The starting design is a 69-residue, three-helix minibinder directed against the immunity protein Imm1 from Microbacterium.

Target sequence: MPFRTMTTLQTWVDDFRALGYDDAEILRVIPQDSEDGEDAGLIAARLRSVSTTFYVAPGSDHESTEWAVTFEPREDAAPLPAGRVMALSGELATLAALCSFLQARSEAFLAAARDGVG

Starting binder sequence: MSPGERAARRARLLAREAELRAELAVYDRLQAERGLTRDEVTGGFVDPEFRDYSSLRFNLKGTLARLAE

Co-folded model of the target and the binder:
Amino acid sequence: MPFRTMTTLQTWVDDFRALGYDDAEILRVIPQDSEDGEDAGLIAARLRSVSTTFYVAPGSDHESTEWAVTFEPREDAAPLPAGRVMALSGELATLAALCSFLQARSEAFLAAARDGVG
Amino acid sequence: MSPGERAARRARLLAREAELRAELAVYDRLQAERGLTRDEVTGGFVDPEFRDYSSLRFNLKGTLARLAE
């Protein structure tokens, strides 16, 4: 996907943070290894409410503009008291907003590339 | 893919795996010295020194998956 470069994703994450979401500082763009040496990244989210890493990446379909959150498996069960569960729900809502934001940016990027507006 | 190209690809992936494992071993030693659980270093609220841990693990999983195809 042409929009998956480290530079493009960093710009989009910075733009998302500028919207004022409280939890946006948990987001980091990280490099993803590529067999052909292409610049590729994805977004890691290190939630404060639970010690589990979440990844945000577009779907596996090369034409997909949908972004998904992957929940990494934990080593141990994580009992969370109600206050931490409430905090987690807020962080998940921020991740959902991020996915919607990235979908819109991906769609605009692909439309511009198709039209040659560059 | 030719047999030579396949062998070169596998060699690159094995070298990358070794590289990632060596870097992760440094973090594993730091984890033990600090008395942290694996979950504390993988996500959540950890020392900035572990900032790259999740990235290394992500790429190791990807490298292993490519080696297994």

Binder helix 3 lies across the target's strands, with S55 against target I30 and F58 against target Q32, L42 and Y55. Binder R9, R16 and R66 pair with an acidic target loop carrying D33 and E35. On helix 2, binder R38 and D39 form salt bridges with target E75 and R74, respectively.

All structures and outcomes described here are computed predictions, plausible but unverified by measurement. Below, target residues are labelled as such, and all others belong to the binder. Each trial modifies the working design, meaning the best so far.

## Trial 1

With R16H, D39W, R51T and T63Y, the interaction with the target is predicted to suffer. The variant cannot be placed reliably, so its contacts are unknown. The mutations remove the charges that paired R16 with target D33 and D39 with target R74, a possible cause. The starting design is kept.

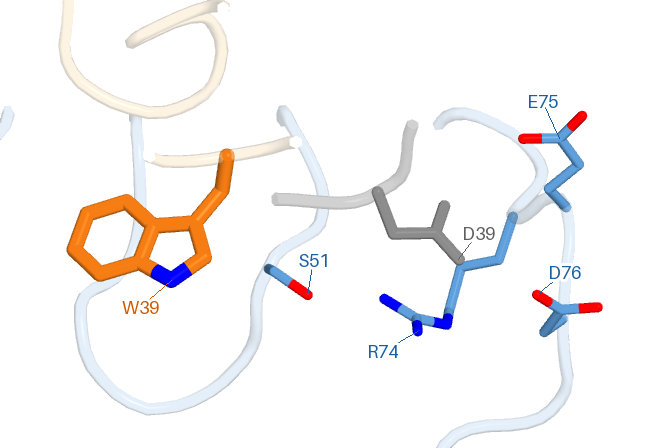
D39W, overlaid on the earlier pose near target S51, R74, E75 and D76, with the old side chain gray, the new one orange and target residues blue. Here and below, any dashes link polar atoms that lie close in one sampled model; only those that persist from model to model count as bonds in the text.

## Trial 2

For G43D, F50W, R51Q and S54V, the computed verdict is strongly stabilizing for binding. Where F50 only grazed target R46, the larger W50 rests against target R28, A44, A45 and R46. Q51 removes a positive charge beside target R28, V54 packs against target I30, T53 and Y55, and D43 makes a backbone hydrogen bond with target R46.

The pose shifts, and D47 replaces D52 as the partner of target R28. Fuller coverage of the strands and less repulsion probably both help, although no mutation is isolated. All four enter the working design.

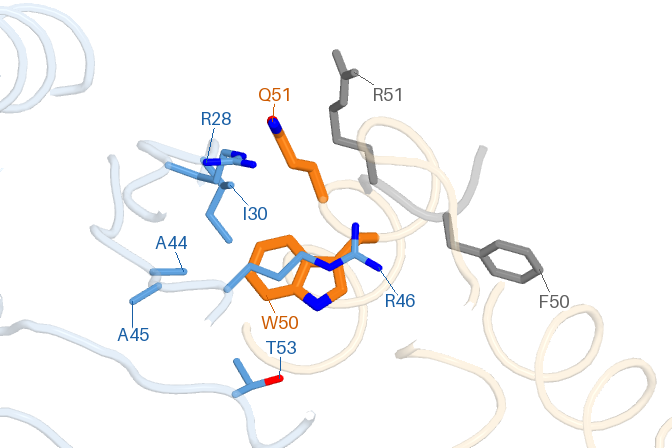
F50W and R51Q with target R28, I30, A44, A45, R46 and T53.

## Trial 3

Placed in the working design, R9K, D39S, D47E and F58Y seem unfavorable to predicted binding. E47 and Y58 largely preserve their predecessors' contacts, whereas K9 loses the salt bridge to target E35 and S39 the one to target R74. Those losses are the likelier explanation, and the set is dropped.

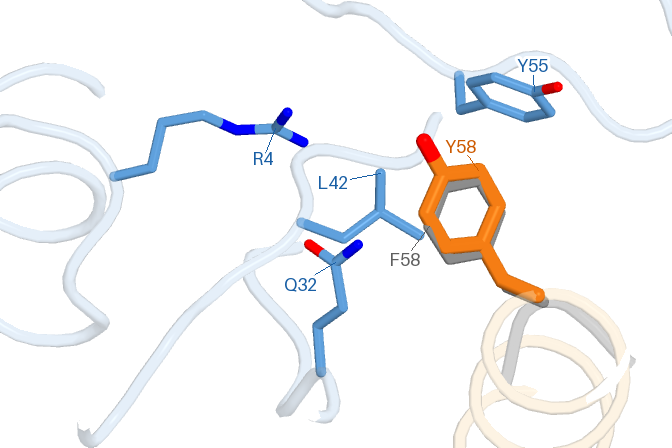
F58Y with target Q32, L42 and Y55.

## Trial 4

Taken together, L30I, L36I, Q51M and F58Q appear binding-neutral in the model. Positions 30 and 36 make no lasting contact before or after. M51 still meets target R28 and I30, and Q58 still meets target L42 and Y55, suggesting that an aromatic ring is dispensable there. The working design is unchanged.

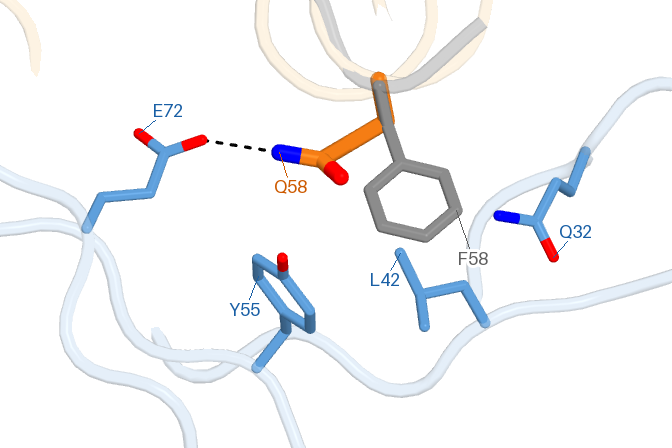
F58Q with target Q32, L42, Y55 and E72.

## Trial 5

The R16N, S55L, N59V and R66Q variant is expected to bind much less tightly than the working design. No dependable pose emerges. R16, N59 and R66 had all bonded to target D33, and S55 to the backbone of target P31, so the set probably dismantles a polar network. It is discarded.

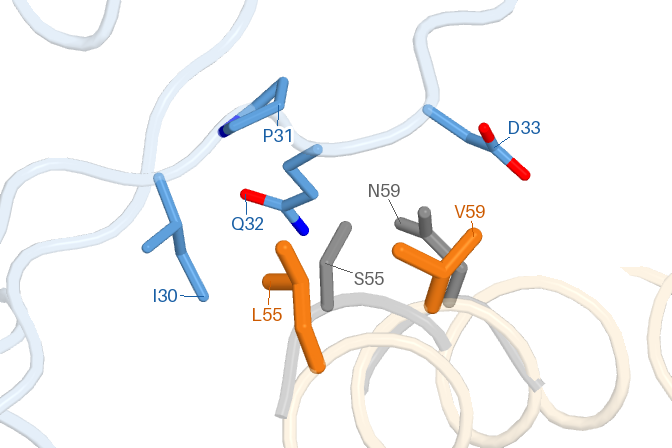
S55L and N59V, overlaid on the earlier pose beside target I30, P31, Q32 and D33.

## Trial 6

R9E, R38Q, D39L and R66E give what is probably a worse binder, by prediction. E9 and E66 put negative charges beside target E35, where arginines had been complementary. L39 touches target D76 but cannot keep the salt bridge to target R74, and Q38 scarcely reaches target E75. Poorer charge matching is a plausible cause, and none is retained.

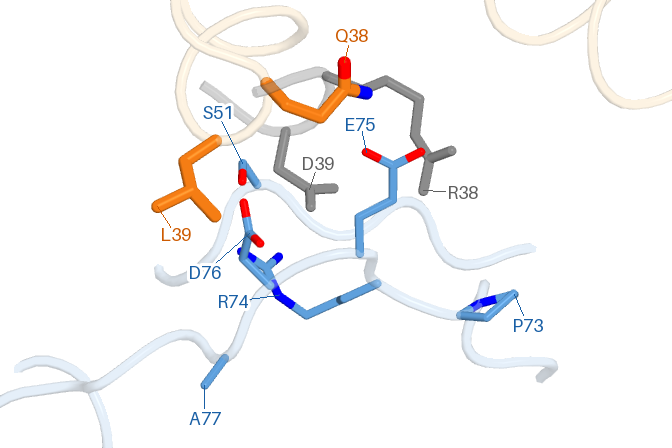
D39L and R38Q with target S51, R74, E75 and D76.

## Trial 7

The modelled interaction between the target and the Q31M, W50F, V54A and F58Q variant suffers greatly. F50 loses the tryptophan's packing, A54 only brushes target I30 and Y55, and M31 gives up a hydrogen bond to target E75. Backbone bonds from T42 and F45 to target R46 also disappear. Q58 keeps its packing, so the shrinking at 50, perhaps together with 54, is the main suspect. The working design stands.

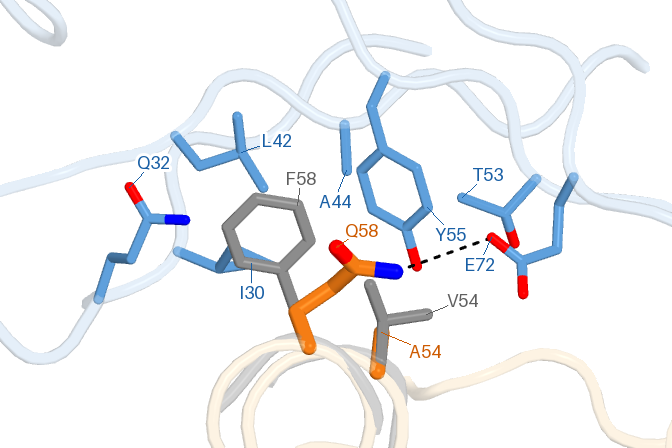
F58Q and V54A with target I30, L42, T53, Y55 and E72.

## Trial 8

For D43L, W50F, Q51R and V54S, the computed verdict is strongly destabilizing for binding. F50 and S54 make no sustained contact with the strands, R51 returns a positive charge to the vicinity of target R28, and L43 touches target R46 without the former backbone bond. This near reversal of trial 2 supports the importance of that patch, and is not adopted.

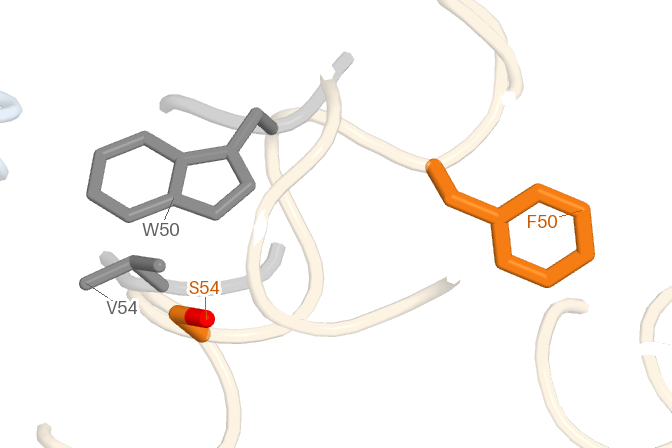
W50F and V54S, with the old binder overlaid on the new pose and no target residue near enough to draw.

## Trial 9

Introduced into the working design, Q31L, T42Q, D47E and N59M seem highly unfavorable to predicted binding. The original residues made polar contacts with target E75, R46, R28 and D33. The variant's placement is too uncertain to show which change matters, and it is set aside.

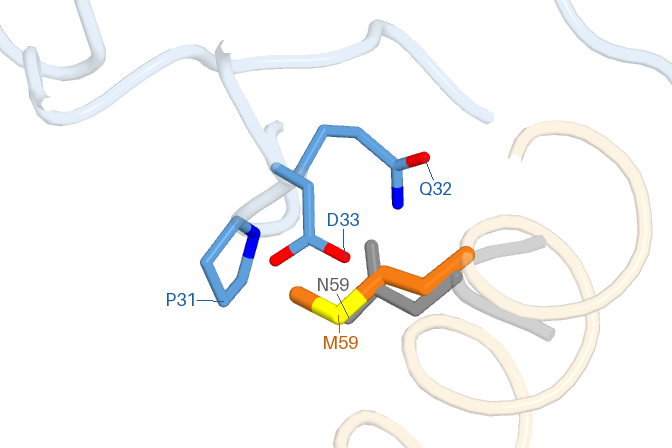
N59M with target P31, Q32 and D33.

## Trial 10

As a group, D43E, D47K, N59T and R66E appear to disfavor modelled binding severely. No reliable pose is obtained, but the charge reversals suggest a reason: K47 would face target R28 and R46, and E66 would face target E35. Nothing is carried forward.

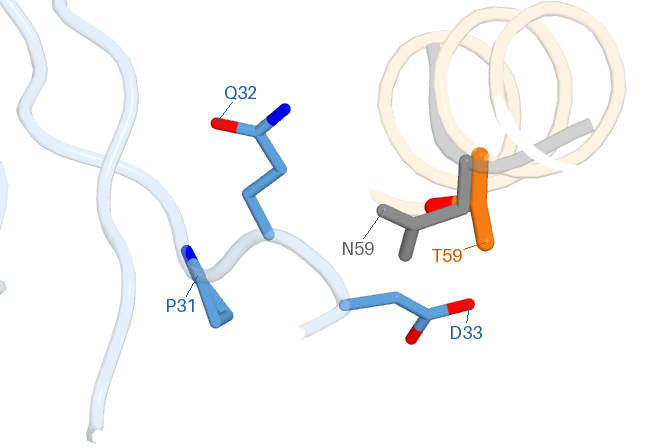
N59T, overlaid on the earlier pose near target P31, Q32 and D33.

## Trial 11

The L20K, T37V, R38N and R57V variant is expected to bind about as well as the working design. K20 gains a salt bridge to target D33, while V57 loses one to target E72. V37 no longer touches target D76, and N38 stays against target E75. Gains and losses may offset each other, and the working design is kept.

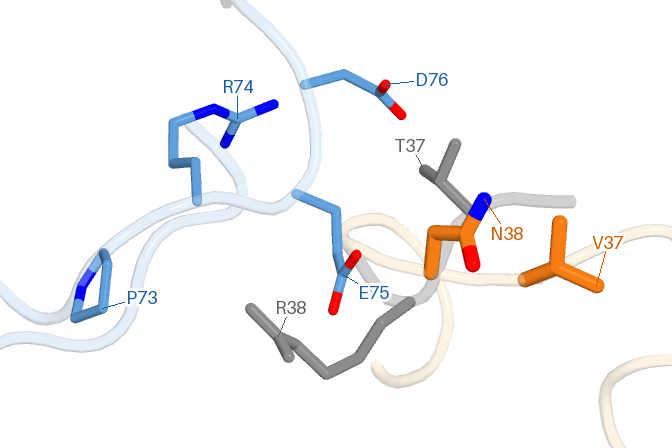
R38N and T37V with target P73, R74, E75 and D76.

## Trial 12

R38E, T42V, V54N and F58Q probably amount to a neutral change in predicted binding. E38 sits near the like-charged target D76, and V42 loses the backbone bond to target R46. New hydrogen bonds, from N54 to target T53 and from Q58 to target Y55 and E72, may compensate. The set is not taken up.

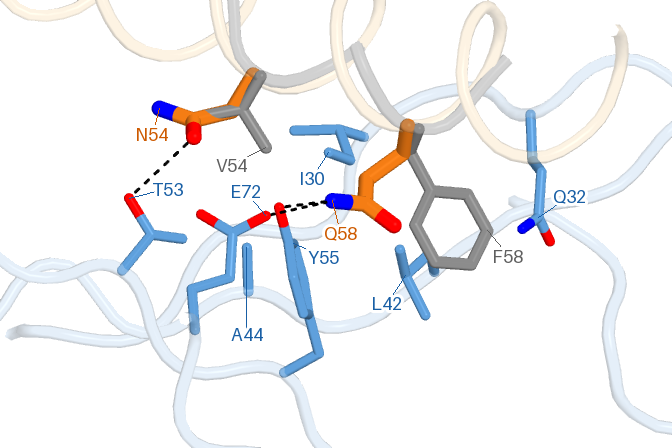
F58Q and V54N with target I30, L42, T53, Y55 and E72.

## Trial 13

With V46T, Q51M, V54A and N59M, the interaction is predicted to benefit. M59 trades a hydrogen bond to the backbone of target D33 for packing that extends to target P31. M51 stays on target R28 and I30, and T46 remains marginal. A54 loses most of the valine's contacts, but S55 now reaches target I30 and Q32.

A closer fit along this stretch may explain the gain. V54A and N59M each appeared earlier in much poorer variants, so their companions evidently matter. All four join the working design.

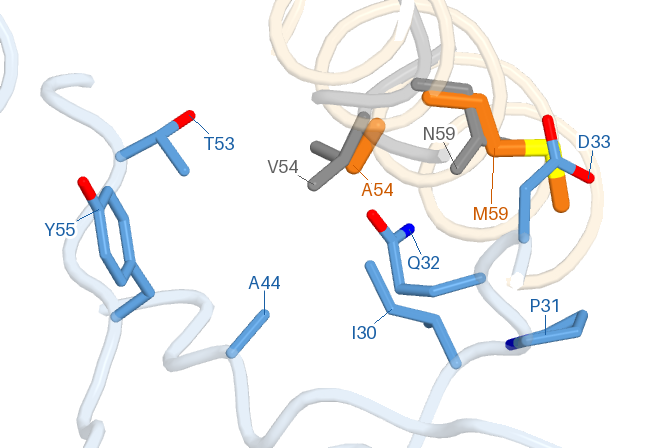
N59M and V54A with target I30, P31, Q32, D33 and Y55.

## Trial 14

For R16H, T42Y, F45L and F58Y, the computed verdict is destabilizing for binding. H16 reduces the salt bridge with target D33 to a hydrogen bond, R9 loses target E35, and Y58 loses contact with target I30, T53 and E72. L45 keeps its backbone bond. Y42 adds contacts with target T52 and T53, apparently too little to compensate. The set is dropped.

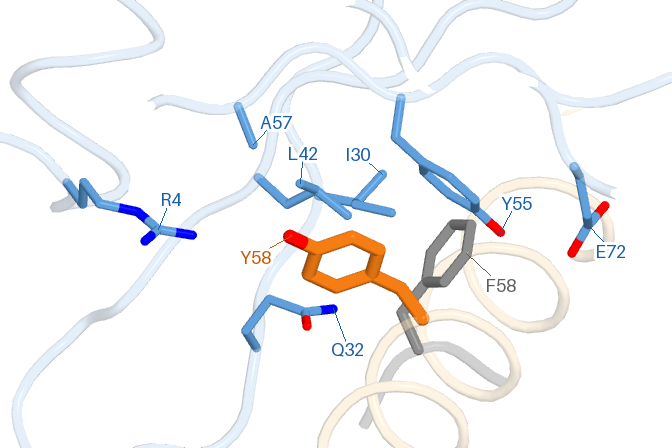
F58Y with target I30, Q32, L42, Y55 and E72.

## Trial 15

Added to the working design, R9M, D39W, T46I and S55H seem very unfavorable to predicted binding. The pose is unresolved. M9 and W39 cannot form the earlier salt bridges to target E35 and R74, and histidine may be too bulky where S55 fitted against target I30, P31 and Q32. None is kept.

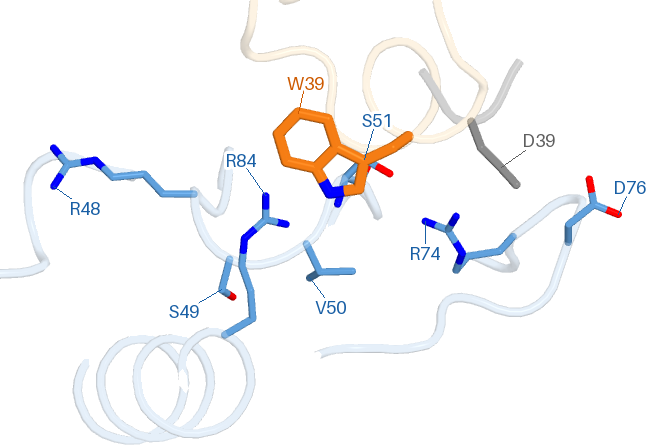
D39W, overlaid on the earlier pose near target S51, R74 and D76.

## Trial 16

Taken together, L30I, Q31M, D43I and F58Q appear to favor binding in the model. Positions 30 and 31 remain off the interface, and 43 remains peripheral. Q58 retains target L42 and Y55 but sheds the phenylalanine's other contacts. R38 gains a salt bridge to target E75; otherwise, the contacts do not explain the improvement. All four are carried forward.

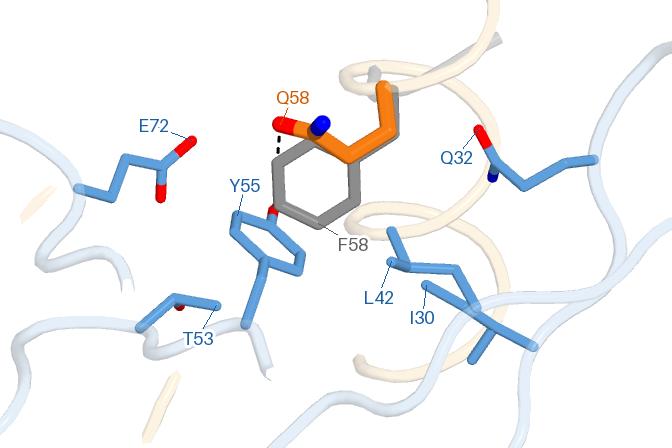
F58Q with target I30, Q32, L42, T53, Y55 and E72.

## The resulting design and the target's preferences

The trial 16 variant is the best overall, with predicted binding far better than at the start. It carries L30I, Q31M, G43I, V46T, F50W, R51M, S54A, F58Q and N59M.

Final binder sequence: MSPGERAARRARLLAREAELRAELAVYDRIMAERGLTRDEVTIGFTDPEWMDYASLRQMLKGTLARLAE

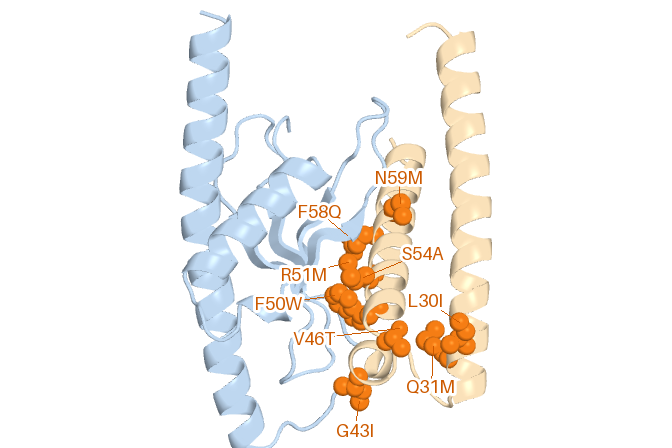
The final complex, with the target pale blue, the binder pale orange and side chains that differ from the start as orange spheres.

Because mutations came in groups, preferences at single positions are inferences. Over the target's strands, the predictions favor tryptophan at 50, an uncharged methionine or glutamine at 51, and a small serine at 55. Glutamine or phenylalanine suits 58, methionine can serve at 59, and 54 accepts several small or medium side chains when W50 is present.

Around this core, they favor complementary charge: R9, R16 and R66 toward target D33 and E35, D39 toward target R74, and D47 toward target R28 and R46. T42 and F45 add backbone bonds to target R46. The predictions disfavor replacing those charged residues, shrinking W50 to phenylalanine, enlarging S55, or placing tyrosine at 58 or a β-branched residue at 59.